# Designing a minibinder for bacterial dUTP diphosphatase

Target, a bacterial dUTP diphosphatase: MKILVKRINQAARLPVYNHPGDAGLDLFSCQAMTIDPGETAAVPTGLQLAIPFGYAGLVWDKSGLALQGIHRLAGVVDAGYRGEVKIVLTNLSQTPFVITSGMKIAQLLIQPVEIPEPVEVETLDETRRGEAGFGSTGLF

Starting design, a minibinder of 79 residues: RVEALRREIGRNLSPRQFREAMRLAARAGRQNGVDMGGPFPSADDERAALQILYLLYMHFLRKGSPAYRRAKRELAALQ

Structure prediction before any mutation:
Amino acid sequence: MKILVKRINQAARLPVYNHPGDAGLDLFSCQAMTIDPGETAAVPTGLQLAIPFGYAGLVWDKSGLALQGIHRLAGVVDAGYRGEVKIVLTNLSQTPFVITSGMKIAQLLIQPVEIPEPVEVETLDETRRGEAGFGSTGLF
Amino acid sequence: RVEALRREIGRNLSPRQFREAMRLAARAGRQNGVDMGGPFPSADDERAALQILYLLYMHFLRKGSPAYRRAKRELAALQ
Repeated sequence: MKILVKRINQAARLPVYNHPGDAGLDLFSCQAMTIDPGETAAVPTGLQLAIPFGYAGLVWDKSGLALQGIHRLAGVVDAGYRGEVKIVLTNLSQTPFVITSGMKIAQLLIQPVEIPEPVEVETLDETRRGEAGFGSTGLF
Repeated sequence: RVEALRREIGRNLSPRQFREAMRLAARAGRQNGVDMGGPFPSADDERAALQILYLLYMHFLRKGSPAYRRAKRELAALQ
């Protein structure tokens, strides 16, 4: 499978797998910038993508940055999206997060997705989980 | 050129601000594979070092001050 990539900025770097077997393609900033403590910013990649129908691009944070309090928000890239891919990051730390041009800031997974038709019903079958969620199950 | 900028930052920030800026610069340098103490073997390494220093300089400067506006212009020229 191939994804088509267009650079719209000379500072843009193409997505790349860093190691064989990696799940995600590295994504890079095309712009030097800071994200101050408590702020959220959209970091430009300088890239446009053509993801095949039946797939989505999933932007995920990198663990090293997550440990420093840098968290990714949103990140679903639809197959029909042709705008610039921007990485939304929030700085949950107490120090400024410094981004240079060409810095690795996220990763991109290409994920097969189902596109179901939602069907409304009046009742659902009973399950062991039922309405439980968010850690509400208690003991087994 | 990195050394000249470091000296300017040291003149215009308080000693506490300068120490914090240099600590944060070293962290950002490690994330980019750049030793902020030098030497800078490539133009790309030097550019990254300058970007780091200008961004941290602007972080501690009063937004809109003459020094802030000049640092912003210099940073833009490095893109």

The site on the target takes in strand residues M33, T34 and F97 to T100, loop residues C30, A32, D36, P37, T95, P96, S101 and M103, and helix residues L65 and Q68. It mixes nonpolar surface with hydroxyl groups, backbone atoms and an acidic side chain.

Every structure and binding outcome here comes from computational prediction, and none from measurement. Each variant is made from the best design so far, called the incumbent, and is compared with it. All mutations are in the binder.

## Variant 1

Problem: What happens when Q31G in helix 2 is combined with L55Y in helix 3?

Solution: Predicted binding is greatly reduced, and the starting design remains the incumbent. Binder Q31 hydrogen-bonds to target Q68 and touches M103, while binder L55 rests against target A32, M33 and V98. The variant cannot be placed reliably on the target, so its contacts are unknown. Glycine removes a side chain and tends to weaken helices, and tyrosine brings a large ring with a polar tip into a nonpolar patch. Either could be responsible.

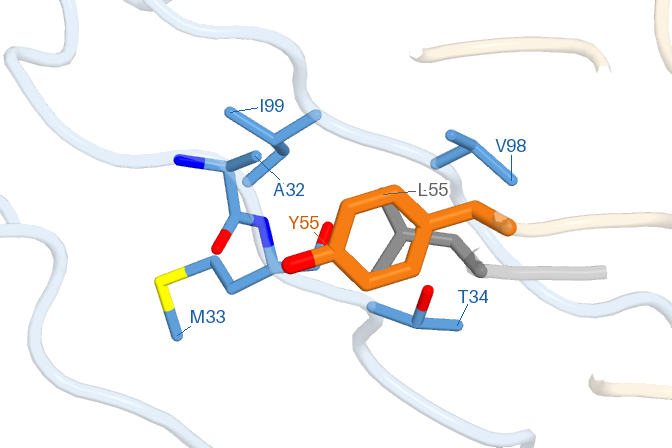
L55Y is shown near target A32, M33, T34, V98 and I99, with the old side chain gray, the new one orange and the target's residues blue. Here and below, any dashes link polar atoms that lie close in one sampled model; only those that persist from model to model count as bonds in the text.

## Variant 2

Problem: How does the design respond to Q51S, in helix 3?

Solution: The mutation reduces predicted binding and is not kept. Binder Q51 lies against target A32 and hydrogen-bonds to both the backbone and the side chain of S101. Serine only grazes target A32 and T100. It can form hydrogen bonds too, but it is probably too short to reach S101 from this helix.

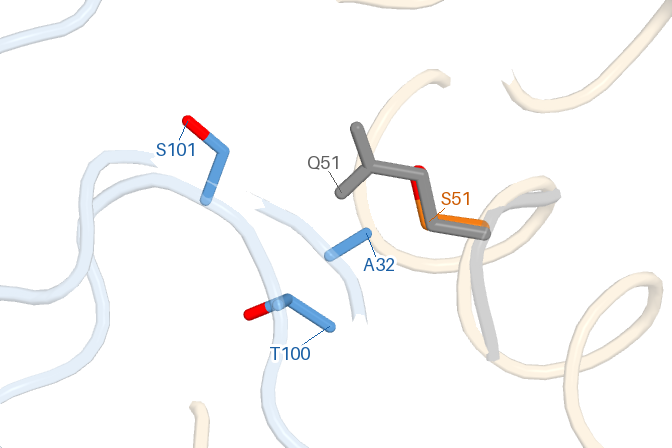
Q51S is shown with target A32, T100 and S101.

## Variant 3

Problem: What is the effect of A67D, in helix 4?

Solution: Predicted binding is essentially unchanged, and the incumbent stays. Neither alanine nor aspartate at binder position 67 keeps up any contact with the target, which likely explains why a new negative charge makes so little difference.

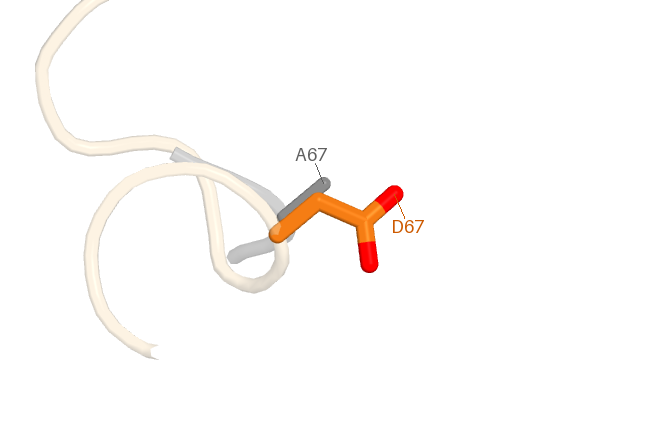
A67D is shown with no target residue close enough to be drawn.

## Variant 4

Problem: Two methionines are replaced, by M22Q in helix 2 and M58L in helix 3. What follows?

Solution: The pair leaves predicted binding about where it was and is not carried forward. Neither binder position engages the target consistently, before or after. One site turns polar and the other stays hydrophobic, and together these changes appear to be tolerated.

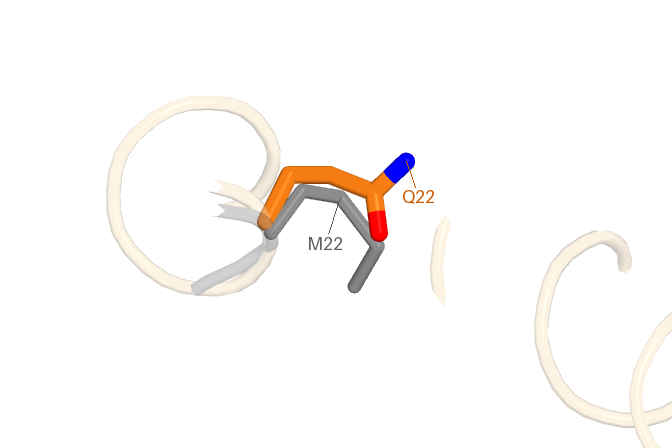
M22Q is shown with no target residue near enough to appear.

## Variant 5

Problem: How do the neighbouring helix 2 mutations R27H and A28V fare together?

Solution: They sharply reduce predicted binding, so both are dropped. In the incumbent, binder R27 hydrogen-bonds to target T95, and binder A28 sits against target V98. No dependable binding arrangement emerges for the variant. Histidine has less reach than arginine, and valine branches close to the backbone, which suits a helix less well than alanine does. This variant cannot separate the two effects.

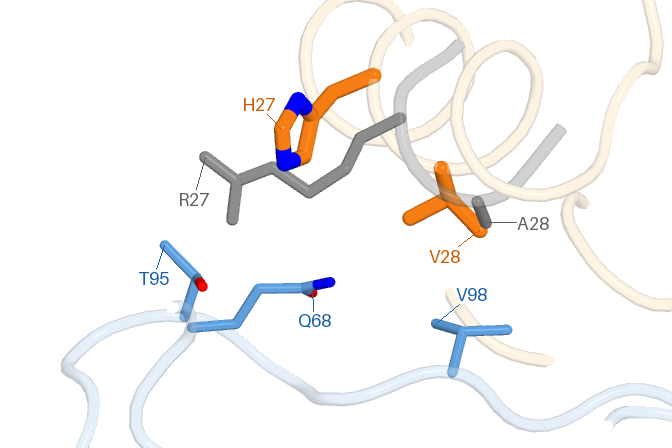
A28V and R27H are shown with target Q68, T95 and V98.

## Variant 6

Problem: What comes of A28Y in helix 2 together with Q79E at the binder's C-terminus?

Solution: Predicted binding is reduced, and the incumbent stands. Binder Y28 keeps the alanine's contact with target V98, reaches F97 and hydrogen-bonds to the backbone of P96. However, binder R27 loses its hydrogen bond to target T95. Binder Q79 had hydrogen-bonded to target S101 and the backbone of A32, whereas E79 makes no lasting contact. The losses may outweigh the gains, so new contacts at one position do not guarantee a better design.

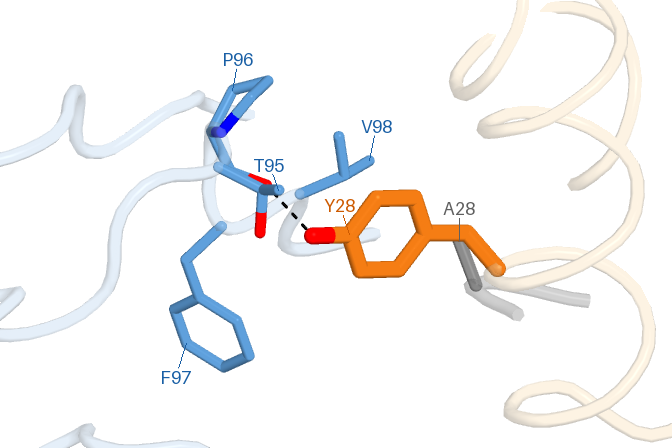
A28Y is shown with target T95, P96, F97 and V98.

## Variant 7

Problem: Helix 3 receives Q51V and I52M. How does the variant compare?

Solution: Predicted binding is much reduced, and neither mutation is kept. The model finds no trustworthy placement for the binder. Valine cannot make the hydrogen bonds that binder Q51 forms with target S101, and flexible methionine may fit target T100 less neatly than binder I52 does. The first explanation agrees with the Q51S result, but the second mutation may contribute too.

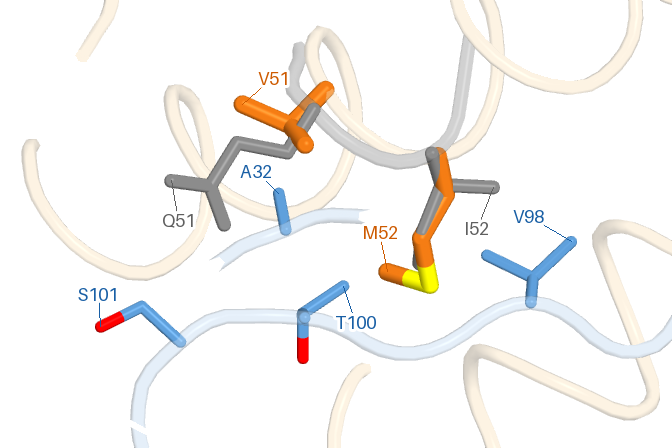
Q51V and I52M are shown with target A32, V98, T100 and S101.

## Variant 8

Problem: What does H59R, in helix 3, do?

Solution: It improves predicted binding, and this variant becomes the incumbent. Binder H59 hydrogen-bonds to target D36 and leans on P96. Arginine keeps the P96 contact and forms a salt bridge with D36, a pairing of opposite charges that plausibly contributes to the gain.

Helix 2 also adjusts. Binder Q31 now nestles against target Q68 and F97, and binder N32 gains a hydrogen bond to the backbone of target V98, although binder L24 loses touch with target T95.

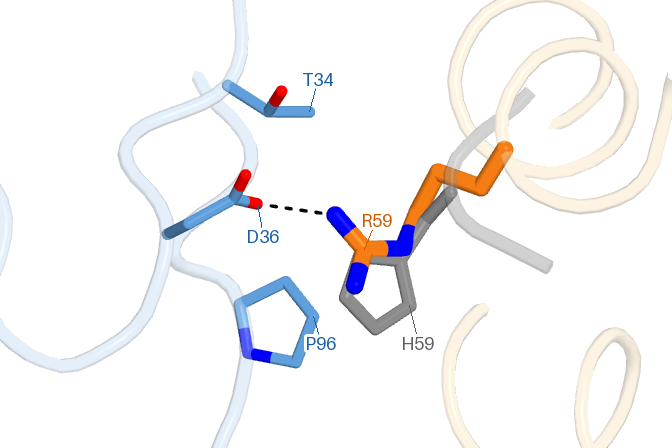
H59R is shown with target T34, D36 and P96.

## Variant 9

Problem: What results from L55F in helix 3 with L75M in helix 4?

Solution: A large reduction in predicted binding follows, and the H59R design remains the incumbent. Binder F55 retains the leucine's contacts with target A32, M33 and V98 and adds T34. Binder L56 loses target V98, while binder L24 regains target T95. Position 75 only brushes target A32 with either side chain. The bulkier ring may push helix 3 out of its close fit, though L55F is not tested alone.

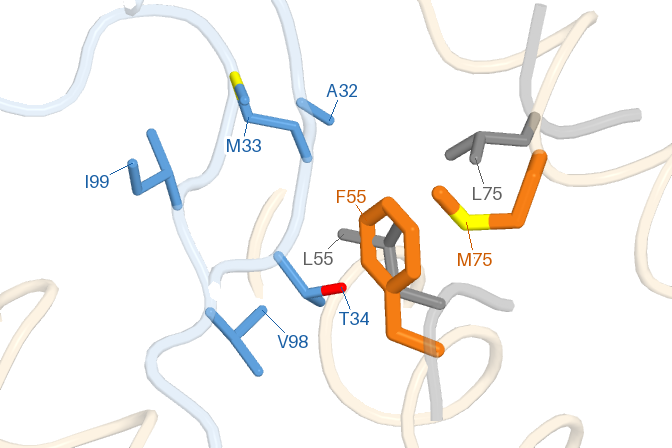
L55F and L75M are shown with target A32, M33, T34, V98 and I99.

## Variant 10

Problem: How does R27H in helix 2 perform alongside Q51E in helix 3?

Solution: Predicted binding is improved, and both mutations pass into the new incumbent. Glutamate has nearly the shape of glutamine, and binder E51 preserves the contacts with target A32 and T100 and the hydrogen bonds to the backbone and side chain of S101. Binder H27 gives up the arginine's hydrogen bond to target T95 and hardly reaches that residue.

A charged carboxylate may be the stronger hydrogen-bond acceptor, but the contacts do not explain the gain or show which mutation provides it. Since H27 is tolerated here, A28V becomes the likelier cause of the loss in variant 5.

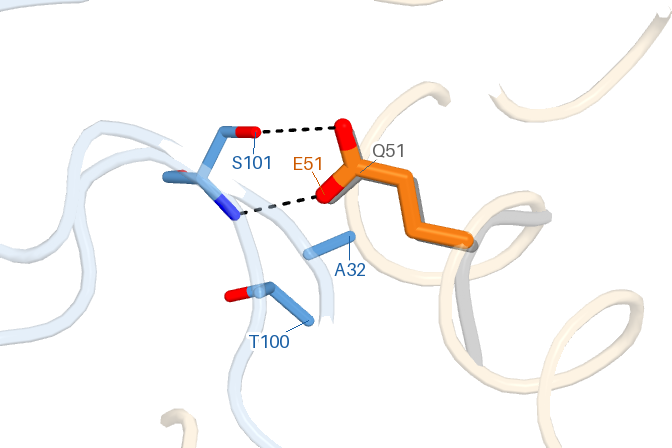
Q51E is shown with target A32, T100 and S101.

## Variant 11

Problem: What if aspartate is introduced by both N32D in helix 2 and L56D in helix 3?

Solution: Predicted binding is severely reduced, and the incumbent is retained. Binder N32 hydrogen-bonds to the backbone of target V98 and T100 and to the T100 side chain, and it lies against T100 and M103. Binder L56 covers target V98. The variant's position on the target is too uncertain to interpret. Aspartate lacks the donor group of asparagine, and at position 56 it would put a charge beside a nonpolar side chain, so both changes are plausible causes.

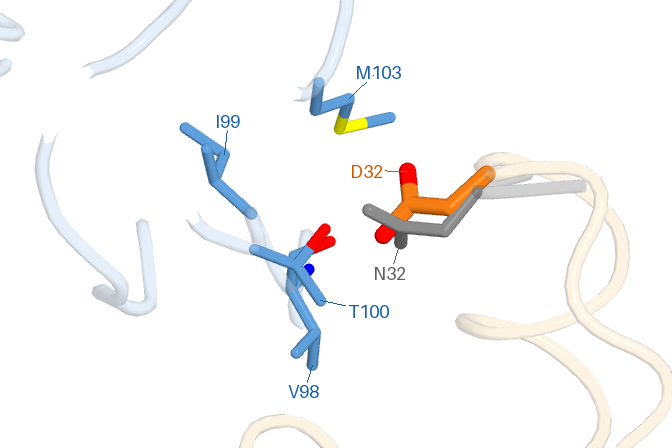
N32D is shown with target V98, I99, T100 and M103, with the variant laid onto the earlier design's pose.

## Variant 12

Problem: What is the outcome of L55A in helix 3 with Q79N at the C-terminus?

Solution: This pair greatly reduces predicted binding and is set aside. Binder A55 holds on to target M33 but loses A32 and V98. Binder Q31 slips off target Q68 and F97, and binder N32 loses its hydrogen bond to the target V98 backbone.

There are some gains. Binder N79 touches target A11 and hydrogen-bonds to S101, where Q79 by now makes only glancing contacts. Binder E51 and L75 settle against target S101 and A32, respectively. These apparently cannot make up for the nonpolar bulk removed from the middle of the interface.

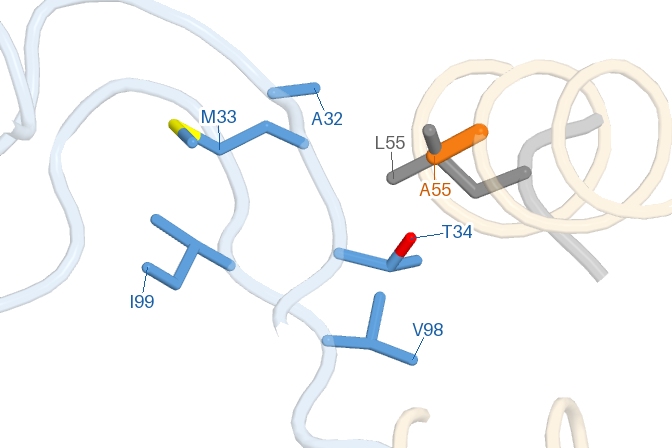
L55A is shown with target A32, M33, T34, V98 and I99.

## Variant 13

Problem: How does helix 3 respond to the two phenylalanines of E51F and L55F?

Solution: Predicted binding is far lower, with no credible model of the complex, and the incumbent stays. Phenylalanine cannot replace the hydrogen bonds from binder E51 to target S101. A second ring one helical turn away may also crowd the patch of target A32, M33 and V98 that leucine fills. The share of each mutation is unknown.

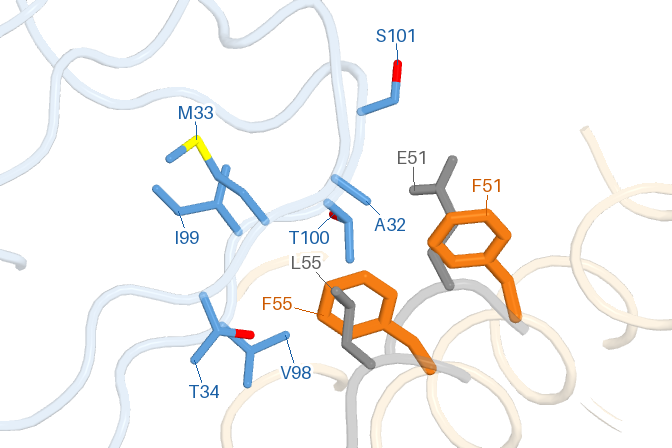
L55F and E51F are shown with target A32, M33, T34, V98, I99, T100 and S101.

## Variant 14

Problem: What happens with A21F in helix 2 and R59Y in helix 3?

Solution: The variant has improved predicted binding and takes over as incumbent, carrying both mutations. Binder Y59 gives up the salt bridge with target D36 and instead lies against D36, P37 and P96. Aromatic rings often sit well against proline, which may compensate. Binder L24 regains target T95 and binder I52 reaches target V98, while binder E51 loses its hydrogen bond to the target S101 side chain but keeps the backbone one.

Position 21 stays out of regular contact with the target. That makes R59Y the more obvious explanation, although F21 could help indirectly.

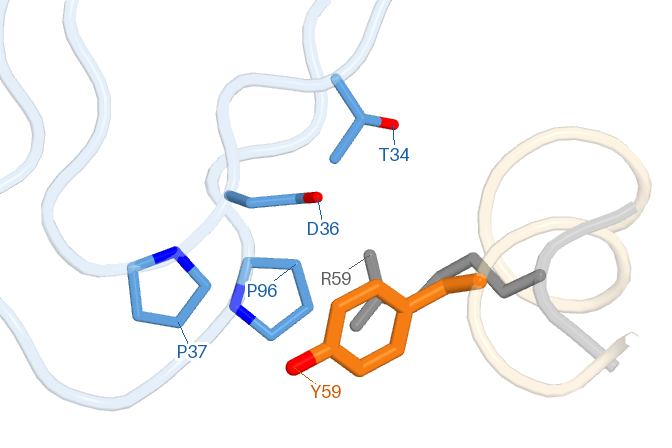
R59Y is shown with target T34, D36, P37 and P96.

## Variant 15

Problem: What is the effect of two basic residues in helix 3, E51R and Y59K?

Solution: Predicted binding is strongly reduced, leaving the incumbent in place. No reliable complex is obtained. Arginine at binder position 51 cannot accept a hydrogen bond from the target S101 backbone as glutamate can. Lysine at 59 lacks the flat face that tyrosine offers to target P37 and P96. Positive charge at 59 is unlikely to be the whole problem, since arginine is favorable there in variant 8.

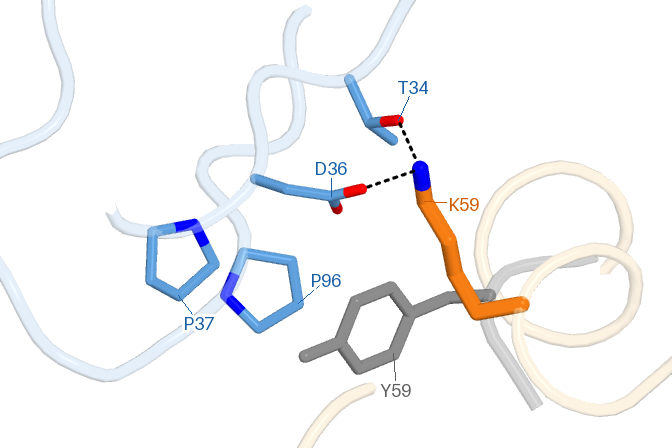
Y59K is shown with target T34, D36, P37 and P96.

## Variant 16

Problem: How do L24V and N32R, both in helix 2, affect the design?

Solution: Together they reduce predicted binding by a wide margin, and neither is kept. Binder V24 still meets target T95 but no longer P96. Binder R32 only skims target T100 and S101, losing the asparagine's hydrogen bonds to V98 and T100 and its contact with M103.

Binder Q31 also comes away from target Q68 and F97, and binder A48 from target T100. Binder H27 gains a hydrogen bond to target Q68, and binder L56 reaches target P96. Arginine may be too long for the space beside the strand, though the shortened side chain at 24 could also matter.

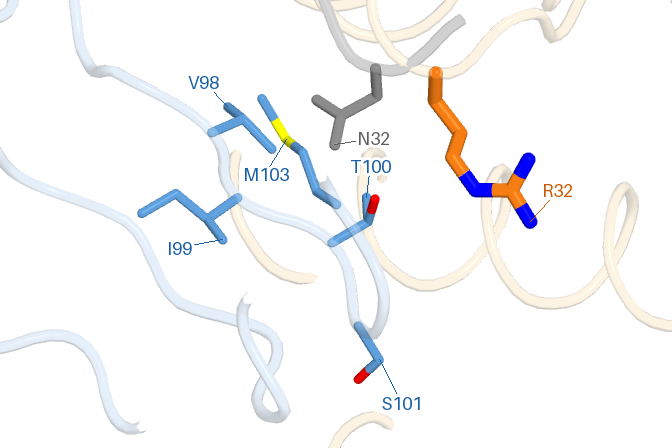
N32R is shown with target V98, I99, T100, S101 and M103.

## The final design

The best design is variant 14, which differs from the start by A21F, R27H, Q51E and H59Y, the last reached by way of arginine. Its predicted binding is greatly improved over the starting design, and its interface is modelled with confidence.

Final sequence: RVEALRREIGRNLSPRQFREFMRLAAHAGRQNGVDMGGPFPSADDERAALEILYLLYMYFLRKGSPAYRRAKRELAALQ

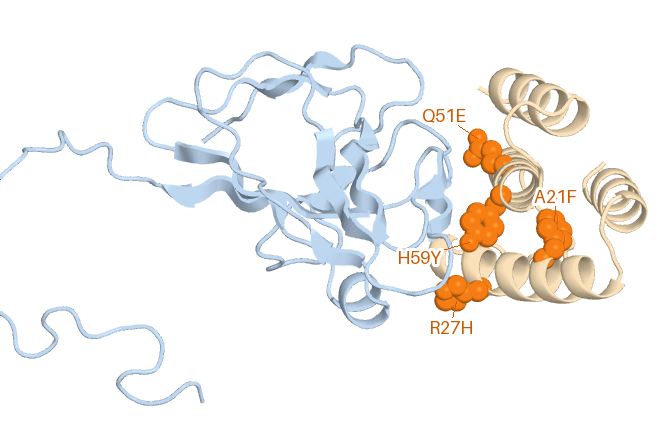
The whole final complex is shown with the target pale blue, the binder pale orange and the side chains that differ from the start as orange spheres.

## What this target wants from a binder

The predictions favor a nonpolar centre, with binder A28, I52, L55 and L56 gathered around target V98. Binder L55 also spans target A32 and M33, binder A48 and I52 meet target T100, and binder L24 covers target T95 and P96. Leucine appears to be the best fit at 55, since every variant with a larger or smaller residue there fares much worse, although each carries a second mutation.

Around this centre, the models prefer polar side chains of matching reach. Binder N32 hydrogen-bonds along the target strand at V98 and T100, and binder Q31 pairs with target Q68. Position 51 suits glutamine or glutamate, long enough to hydrogen-bond to target S101. At 59, arginine can pair with target D36, but the best design has a tyrosine ring lying across D36, P37 and P96.

The predictions argue against shortening position 51 to serine. With less certainty, because the mutations come in pairs, they also disfavor nonpolar or basic residues at 51, glycine at 31, charge at 32 or 56, and enlarging A28. The changes tried at positions 22, 58 and 67, away from the target, leave predicted binding about the same.